# Minibinder design against a betaproteobacterial glycosyl transferase

The target was a glycosyl transferase from Betaproteobacteria.

Target sequence: MDRELPHPHAAPLAPGRAPAGAQRPRLTIAVLACNEERHIGQCLQSAAFADEVVVVDAGSTDRTVEIARSMGAAVHVHADWHGFAVQRNRLLEHASGDFVFFLDADEVISPAFQQELLAIVAQDDRQAVWCIRWQLVAFGRVLPRSMSRTRVVRLFPRQLIERFEGVVHEQALLRAPAPRKDIQALLVHYTNPDVSTSMAKVMQYAMLGATKRKAQGKRGGVLRGLAAALVAFVRYYLLRLGLLGGGAGFLYCFFKALESFLRYAALRYDYERLSDDVQRRRH

Starting binder: SREALRRFLSRFLDEMEEELEDAMEEAEEEASSSSDSDSASEGMSEAEFMMFFVRILRRAVNQ

All structures and binding changes described here were computed predictions, not experimental observations.

Variant 1. Ala23Leu+Ser34Thr+Ser41Ala was likely a wash for predicted binding, and the starting design remained the incumbent. Leu23, in the binder's first helix, only grazed target Val231 and Arg235. Loop residue 34 lost a faint contact with target Arg180, and position 41, in the second helix, had no stable partner before or after.

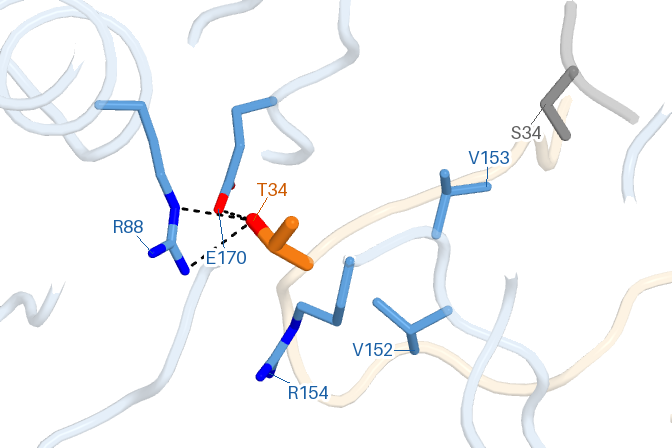
Ser34Thr near target Val153, Arg154 and Glu170, with the old binder overlaid on the new pose (old side chain gray, new orange, target residues blue). Throughout, dashed lines are the polar contacts of just the one model drawn; the text follows the consensus of the predictions, so the two can differ.

Variant 2. The binder was changed by Arg11Leu+Met16Tyr+Asp36Ser, and severe impairment of binding was predicted. Met16 had rested on target Ala227 and Leu230, whereas Tyr16 lay against Leu230 and Val231, perhaps too bulky to sit over the alanine. Ser36 replaced a salt bridge to target Arg151 with hydrogen bonds, and position 11 remained marginal. The incumbent stayed.

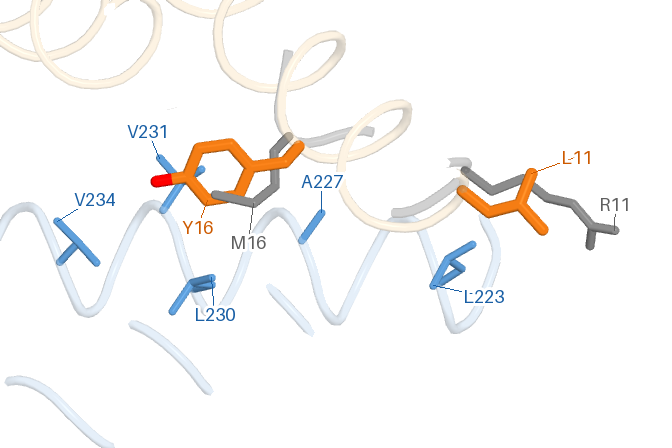
Met16Tyr and Arg11Leu with target Leu223, Ala227, Leu230 and Val231.

Variant 3. For Phe12Leu+Glu15Asp+Leu20Ile, the predicted change in binding was negligible, and the incumbent stayed. Leu12 covered the same target patch as phenylalanine (Leu223, Leu226, Ala227 and Leu230), suggesting that an aromatic ring was unnecessary. Asp15 gave up target Leu223 but paired with Arg219, while Ile20 preserved the contact with target Val231.

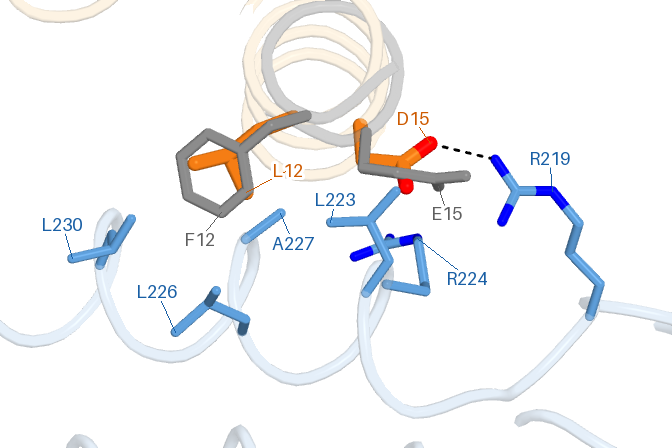
Phe12Leu and Glu15Asp with target Arg219, Leu223, Arg224, Leu226 and Leu230.

Variant 4. With Phe8Tyr+Glu25Ile+Asp36Leu applied, modelled binding was maintained, and nothing was carried forward. Tyr8 still leaned on target Leu223, and Ile25 lost a slight touch on target Lys218. Leu36 abandoned the salt bridge to target Arg151, settling against Phe164, Glu170, Gln171 and Ala172 and forming backbone hydrogen bonds. The loop apparently exchanged one arrangement for a comparable one.

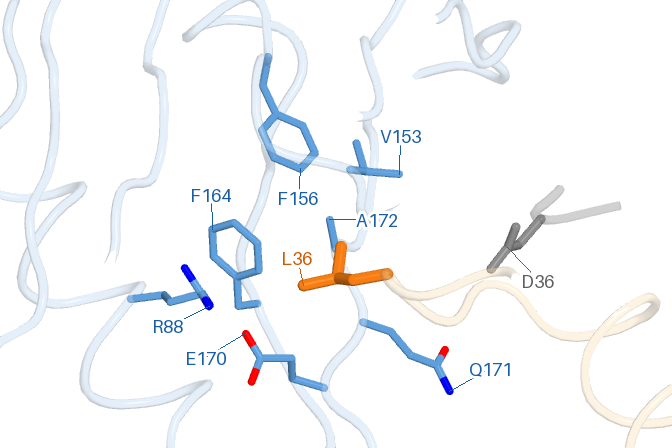
Asp36Leu with target Phe164, Glu170, Gln171 and Ala172, the old binder overlaid on the new pose.

Variant 5. Ser34Thr+Ser39Asn+Gly43Ser probably made no difference to predicted binding, so the incumbent stood. Ser39 had hydrogen-bonded to the backbone of target Arg149; Asn39 bonded to that of Arg151 instead and touched Thr150, seemingly an even trade. The backbone of Thr34 bonded to target Arg180, and Ser43, like glycine, hardly reached target Arg235.

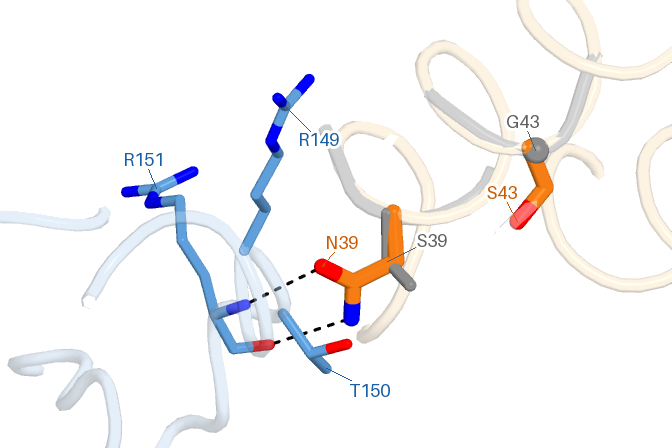
Ser39Asn and Gly43Ser with target Arg149, Thr150 and Arg151, the old binder overlaid on the new pose.

Variant 6. The substitutions Phe12Lys+Glu46Lys+Phe49Val brought a drastic predicted impairment and were discarded. No reliable pose emerged, so only the old contacts offered clues. Lys12 would put a charge on a hydrophobic patch, and Lys46 would face target Arg149, Arg235 and Arg240, which glutamate had bridged. Val49 offered less surface to target Leu239. Any of these could have contributed.

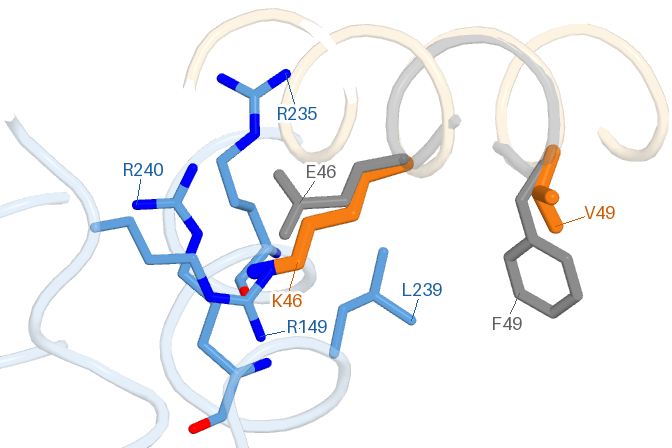
Glu46Lys and Phe49Val with target Arg149, Arg235, Leu239 and Arg240, the variant overlaid on the earlier pose.

Variant 7. For Leu20Ile+Asp22Asn+Glu46Phe, the prediction was a large decrease in binding, and the incumbent stayed. Phe46 lay against target Val231, Arg235 and Leu239 but could not replace glutamate's salt bridges, and binder Phe49 and Met50 lost hold of that leucine. Asn22 reduced salt bridges with target Lys218 and Arg224 to a hydrogen bond with the lysine, while Ile20 only brushed target Val231. Removing acids from this basic surface was the likeliest cost.

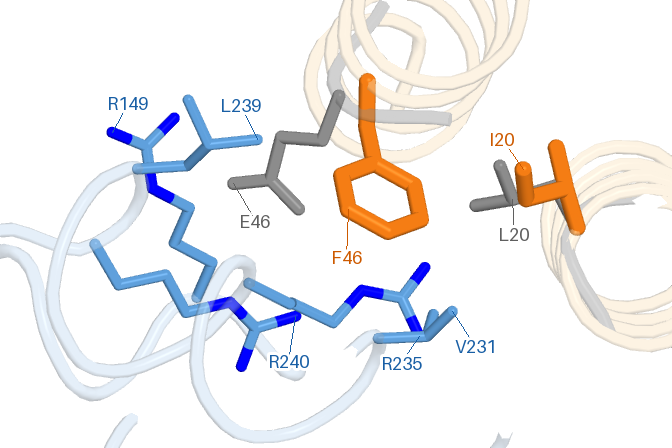
Glu46Phe and Leu20Ile with target Val231, Arg235, Leu239 and Arg240.

Variant 8. With Ser35Gly+Glu42Tyr+Met50Leu applied, binding was expected to hold level, and the incumbent was kept. Tyr42 extended glutamate's contact with target Arg149 to Arg240. Leu50 retained only target Leu239, whereas the longer methionine had also reached Val231, Val234 and Arg235. Gain and loss may have cancelled. Gly35 gave up only a faint contact with target Arg180.

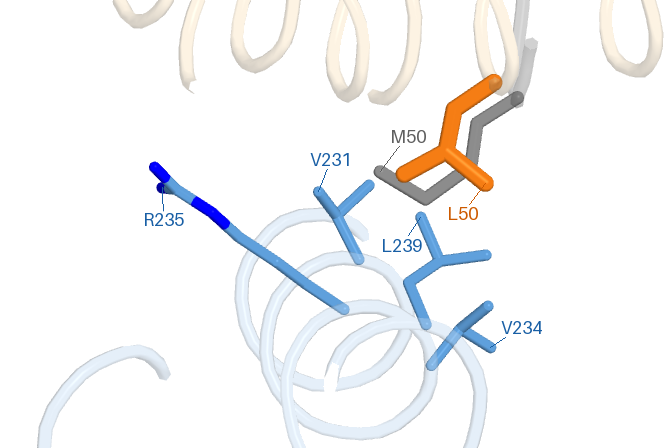
Met50Leu with target Val231, Val234, Arg235 and Leu239.

Variant 9. Leu20Asp+Asp36Trp+Glu42Asp was likely a major setback for predicted binding and was dropped. Trp36 traded the salt bridge with target Arg151 for extensive packing that included Arg88, Phe102 and Phe164, and Asp42 still touched target Arg149. Asp20, however, lost target Val231. A charge at this hydrophobic position may have outweighed the loop's new contacts.

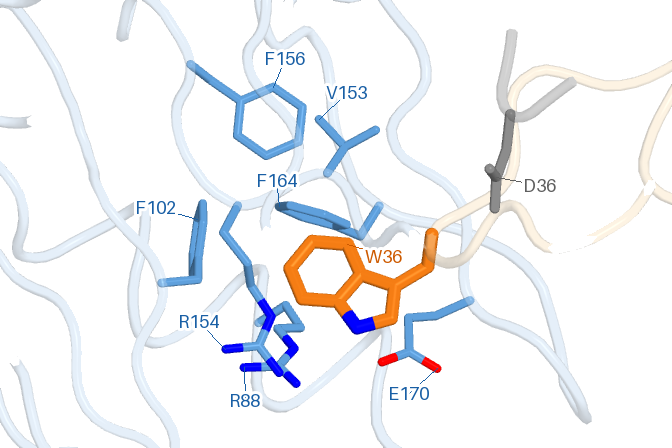
Asp36Trp with target Arg88, Phe102, Val153 and Phe164, the old binder overlaid on the new pose.

Variant 10. The binder was changed by Ser10Asn+Glu42Tyr+Gly43Gln; enhanced binding was predicted, and this became the incumbent. Tyr42 again lay against target Arg149 and Arg240, this time with binder Met50 intact. Aromatic rings sit well against arginine, which may have offset the loss of binder Glu46's salt bridge to target Arg149. Gln43 skimmed target Arg235 and Arg240, and Asn10 made no lasting contact. No substitution could be credited alone.

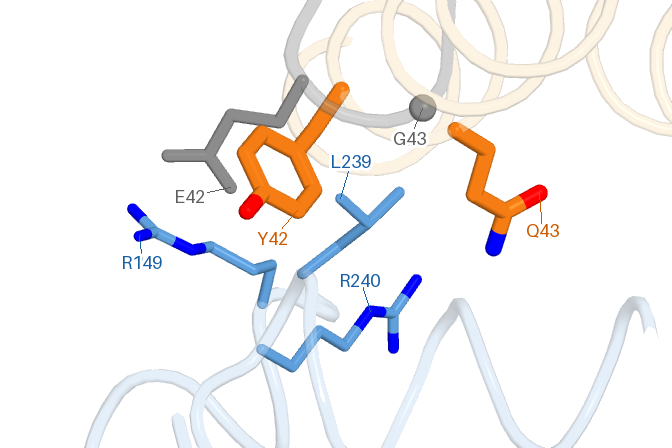
Glu42Tyr and Gly43Gln with target Arg149, Leu239 and Arg240.

Variant 11. For Phe8Arg+Phe12Thr+Glu46Tyr, computed binding fell steeply, and the incumbent stayed. The complex could not be modelled with confidence. Both phenylalanines had covered target Leu223, which charged Arg8 and small, polar Thr12 were presumably ill suited to do. Tyr46 also removed the charge that had paired with target Arg235 and Arg240.

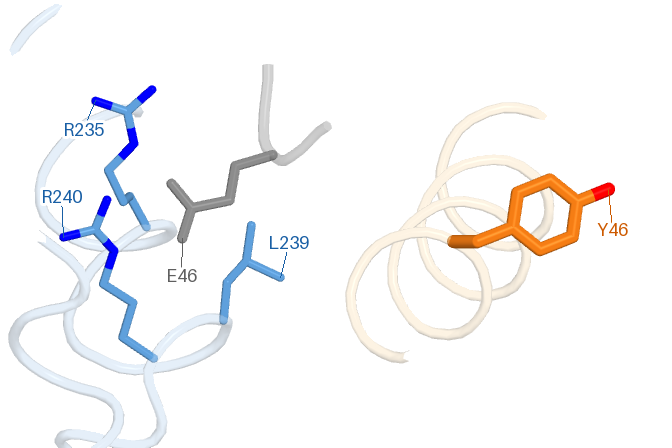
Glu46Tyr with target Arg235, Leu239 and Arg240, the variant overlaid on the earlier pose.

Variant 12. With Glu18Thr+Ala23Arg+Glu26Ile applied, predicted binding was roughly preserved, and the incumbent stood. Thr18 still touched target Arg224 but lost the salt bridges to it and Arg219. Arg23 brought positive charge near target Arg213 and Arg235, while position 26 remained marginal. Binder Gln43 gained a hydrogen bond to target Arg235, but the contacts did not really explain this tolerance.

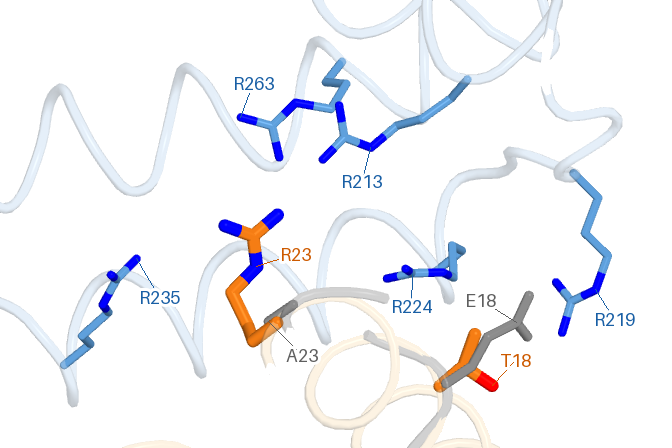
Glu18Thr and Ala23Arg with target Arg213, Arg219, Arg224 and Arg235.

Variant 13. Asp36Asn+Glu46Pro+Ala47Ser was likely a heavy setback for modelled binding and was not kept. Pro46 lost the salt bridges to target Arg235 and Arg240 and may also have distorted the second helix, since proline lacks a backbone hydrogen-bond donor. Asn36 let go of target Arg151, and binder Tyr42 left target Arg149. A hydrogen bond from Ser47 to target Arg235 apparently could not compensate.

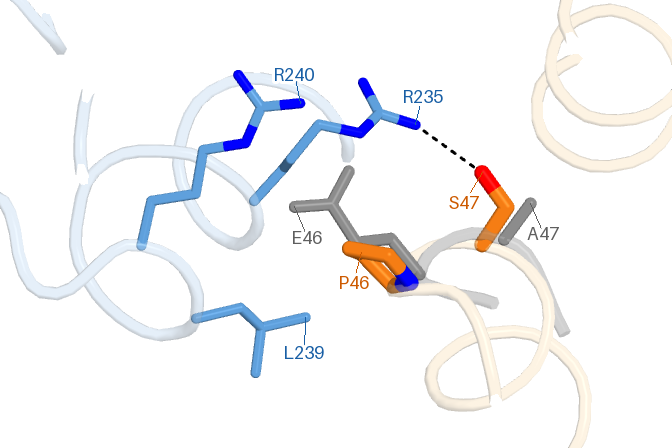
Glu46Pro and Ala47Ser with target Arg235, Leu239 and Arg240.

Variant 14. The substitutions Phe12Leu+Ala23Leu+Ala47Val enhanced predicted binding and gave a new incumbent. Leu12 kept the hydrophobic patch covered, Leu23 lightly touched target Val231 and Arg235, and Val47 had no stable target partner. The gains appeared nearby, as binder Met16 reached target Val231 and binder Gln43 packed against and hydrogen-bonded to target Arg235. Both leucines had appeared in neutral variants, so the benefit may have depended on the combination.

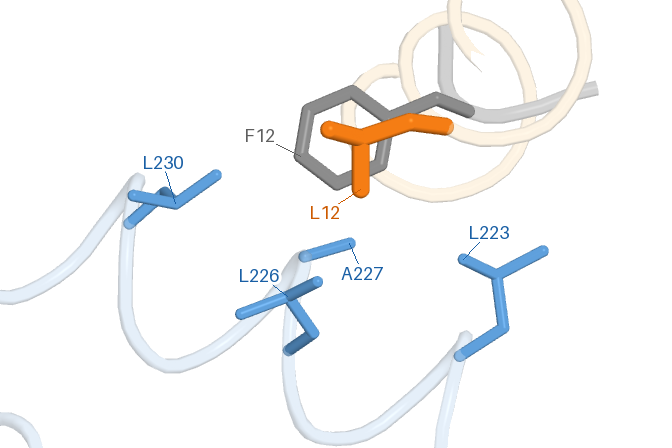
Phe12Leu with target Leu223, Leu226, Ala227 and Leu230.

Variant 15. For Glu26Trp+Asp38Trp+Tyr42Trp, the prediction was a decrease in binding, and the incumbent stayed. Glu26 had by now formed a salt bridge with target Arg213, which Trp26 lost. Trp42 kept target Arg149 but lost tyrosine's contact with Arg240 and its hydrogen bond to the Leu239 backbone. Trp38 scarcely reached target Arg149. Added bulk seemed a poor replacement for specific polar contacts.

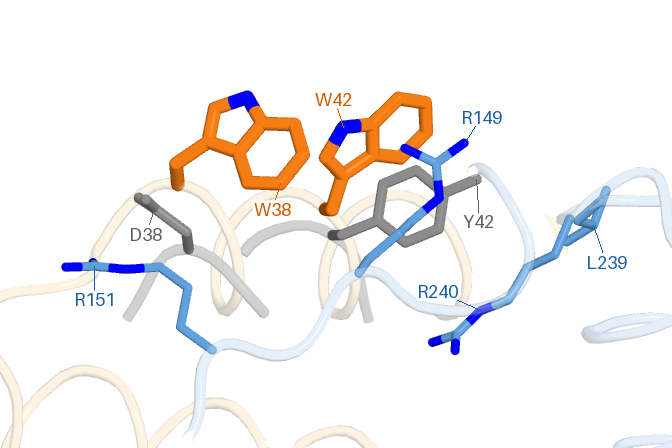
Tyr42Trp and Asp38Trp with target Arg149, Leu239 and Arg240.

Variant 16. With Glu18Leu+Glu26His+Glu46Gln applied, computed binding was reduced, and the incumbent stayed. Leu18 lost salt bridges to target Arg219 and Arg224, and His26 lost the one to Arg213. Gln46, shaped like glutamate but uncharged, kept target Leu239 while losing Arg235 and Arg240. Positions 18 and 26 had tolerated substitution in variant 12, which pointed toward position 46, although the background had since changed.

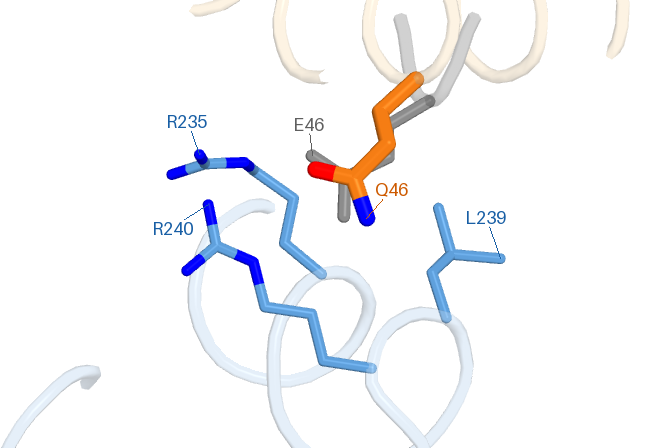
Glu46Gln with target Arg235, Leu239 and Arg240.

The best design was variant 14, which carried Ser10Asn+Phe12Leu+Ala23Leu+Glu42Tyr+Gly43Gln+Ala47Val. It was predicted to bind better than the starting design, with a confidently modelled interface.

Final binder: SREALRRFLNRLLDEMEEELEDLMEEAEEEASSSSDSDSASYQMSEVEFMMFFVRILRRAVNQ

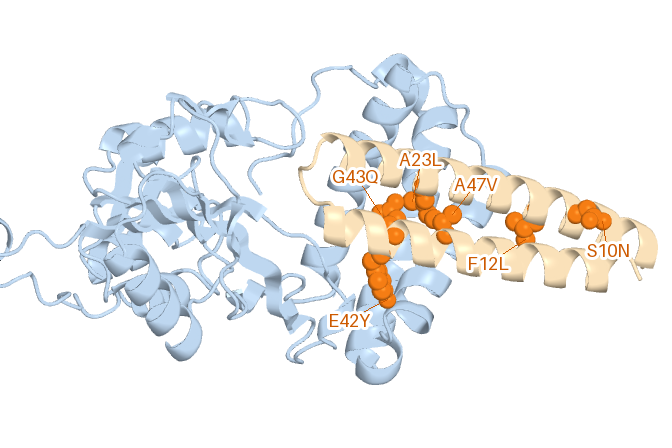
The final complex, with the target pale blue, the binder pale orange and side chains differing from the start as orange spheres.

The predictions favored a hydrophobic center bordered by acids. Binder Phe8, Leu12, Met16, Leu20, Phe49 and Met50 covered the target's helical surface from Leu223 to Leu239. Position 12 accepted leucine or phenylalanine, and conservative substitutions at 8, 20 and 50 were tolerated in some combinations. Around this center, binder Glu15, Glu18, Glu19, Asp22, Glu25 and Glu26 paired with the basic cluster of target Arg213, Lys218, Arg219 and Arg224, though several were replaceable.

The most consistent preference was for binder Glu46 against target Arg235 and Arg240: every variant that replaced it fared worse, albeit always with other substitutions present. Beside it, the predictions favored binder Tyr42 against target Arg149 and Arg240, and Gln43 against Arg235. They disfavored variants that put charged or small polar residues in the hydrophobic center, tyrosine at 16 or tryptophan at 42, and extra packing from loop position 36 brought no net gain.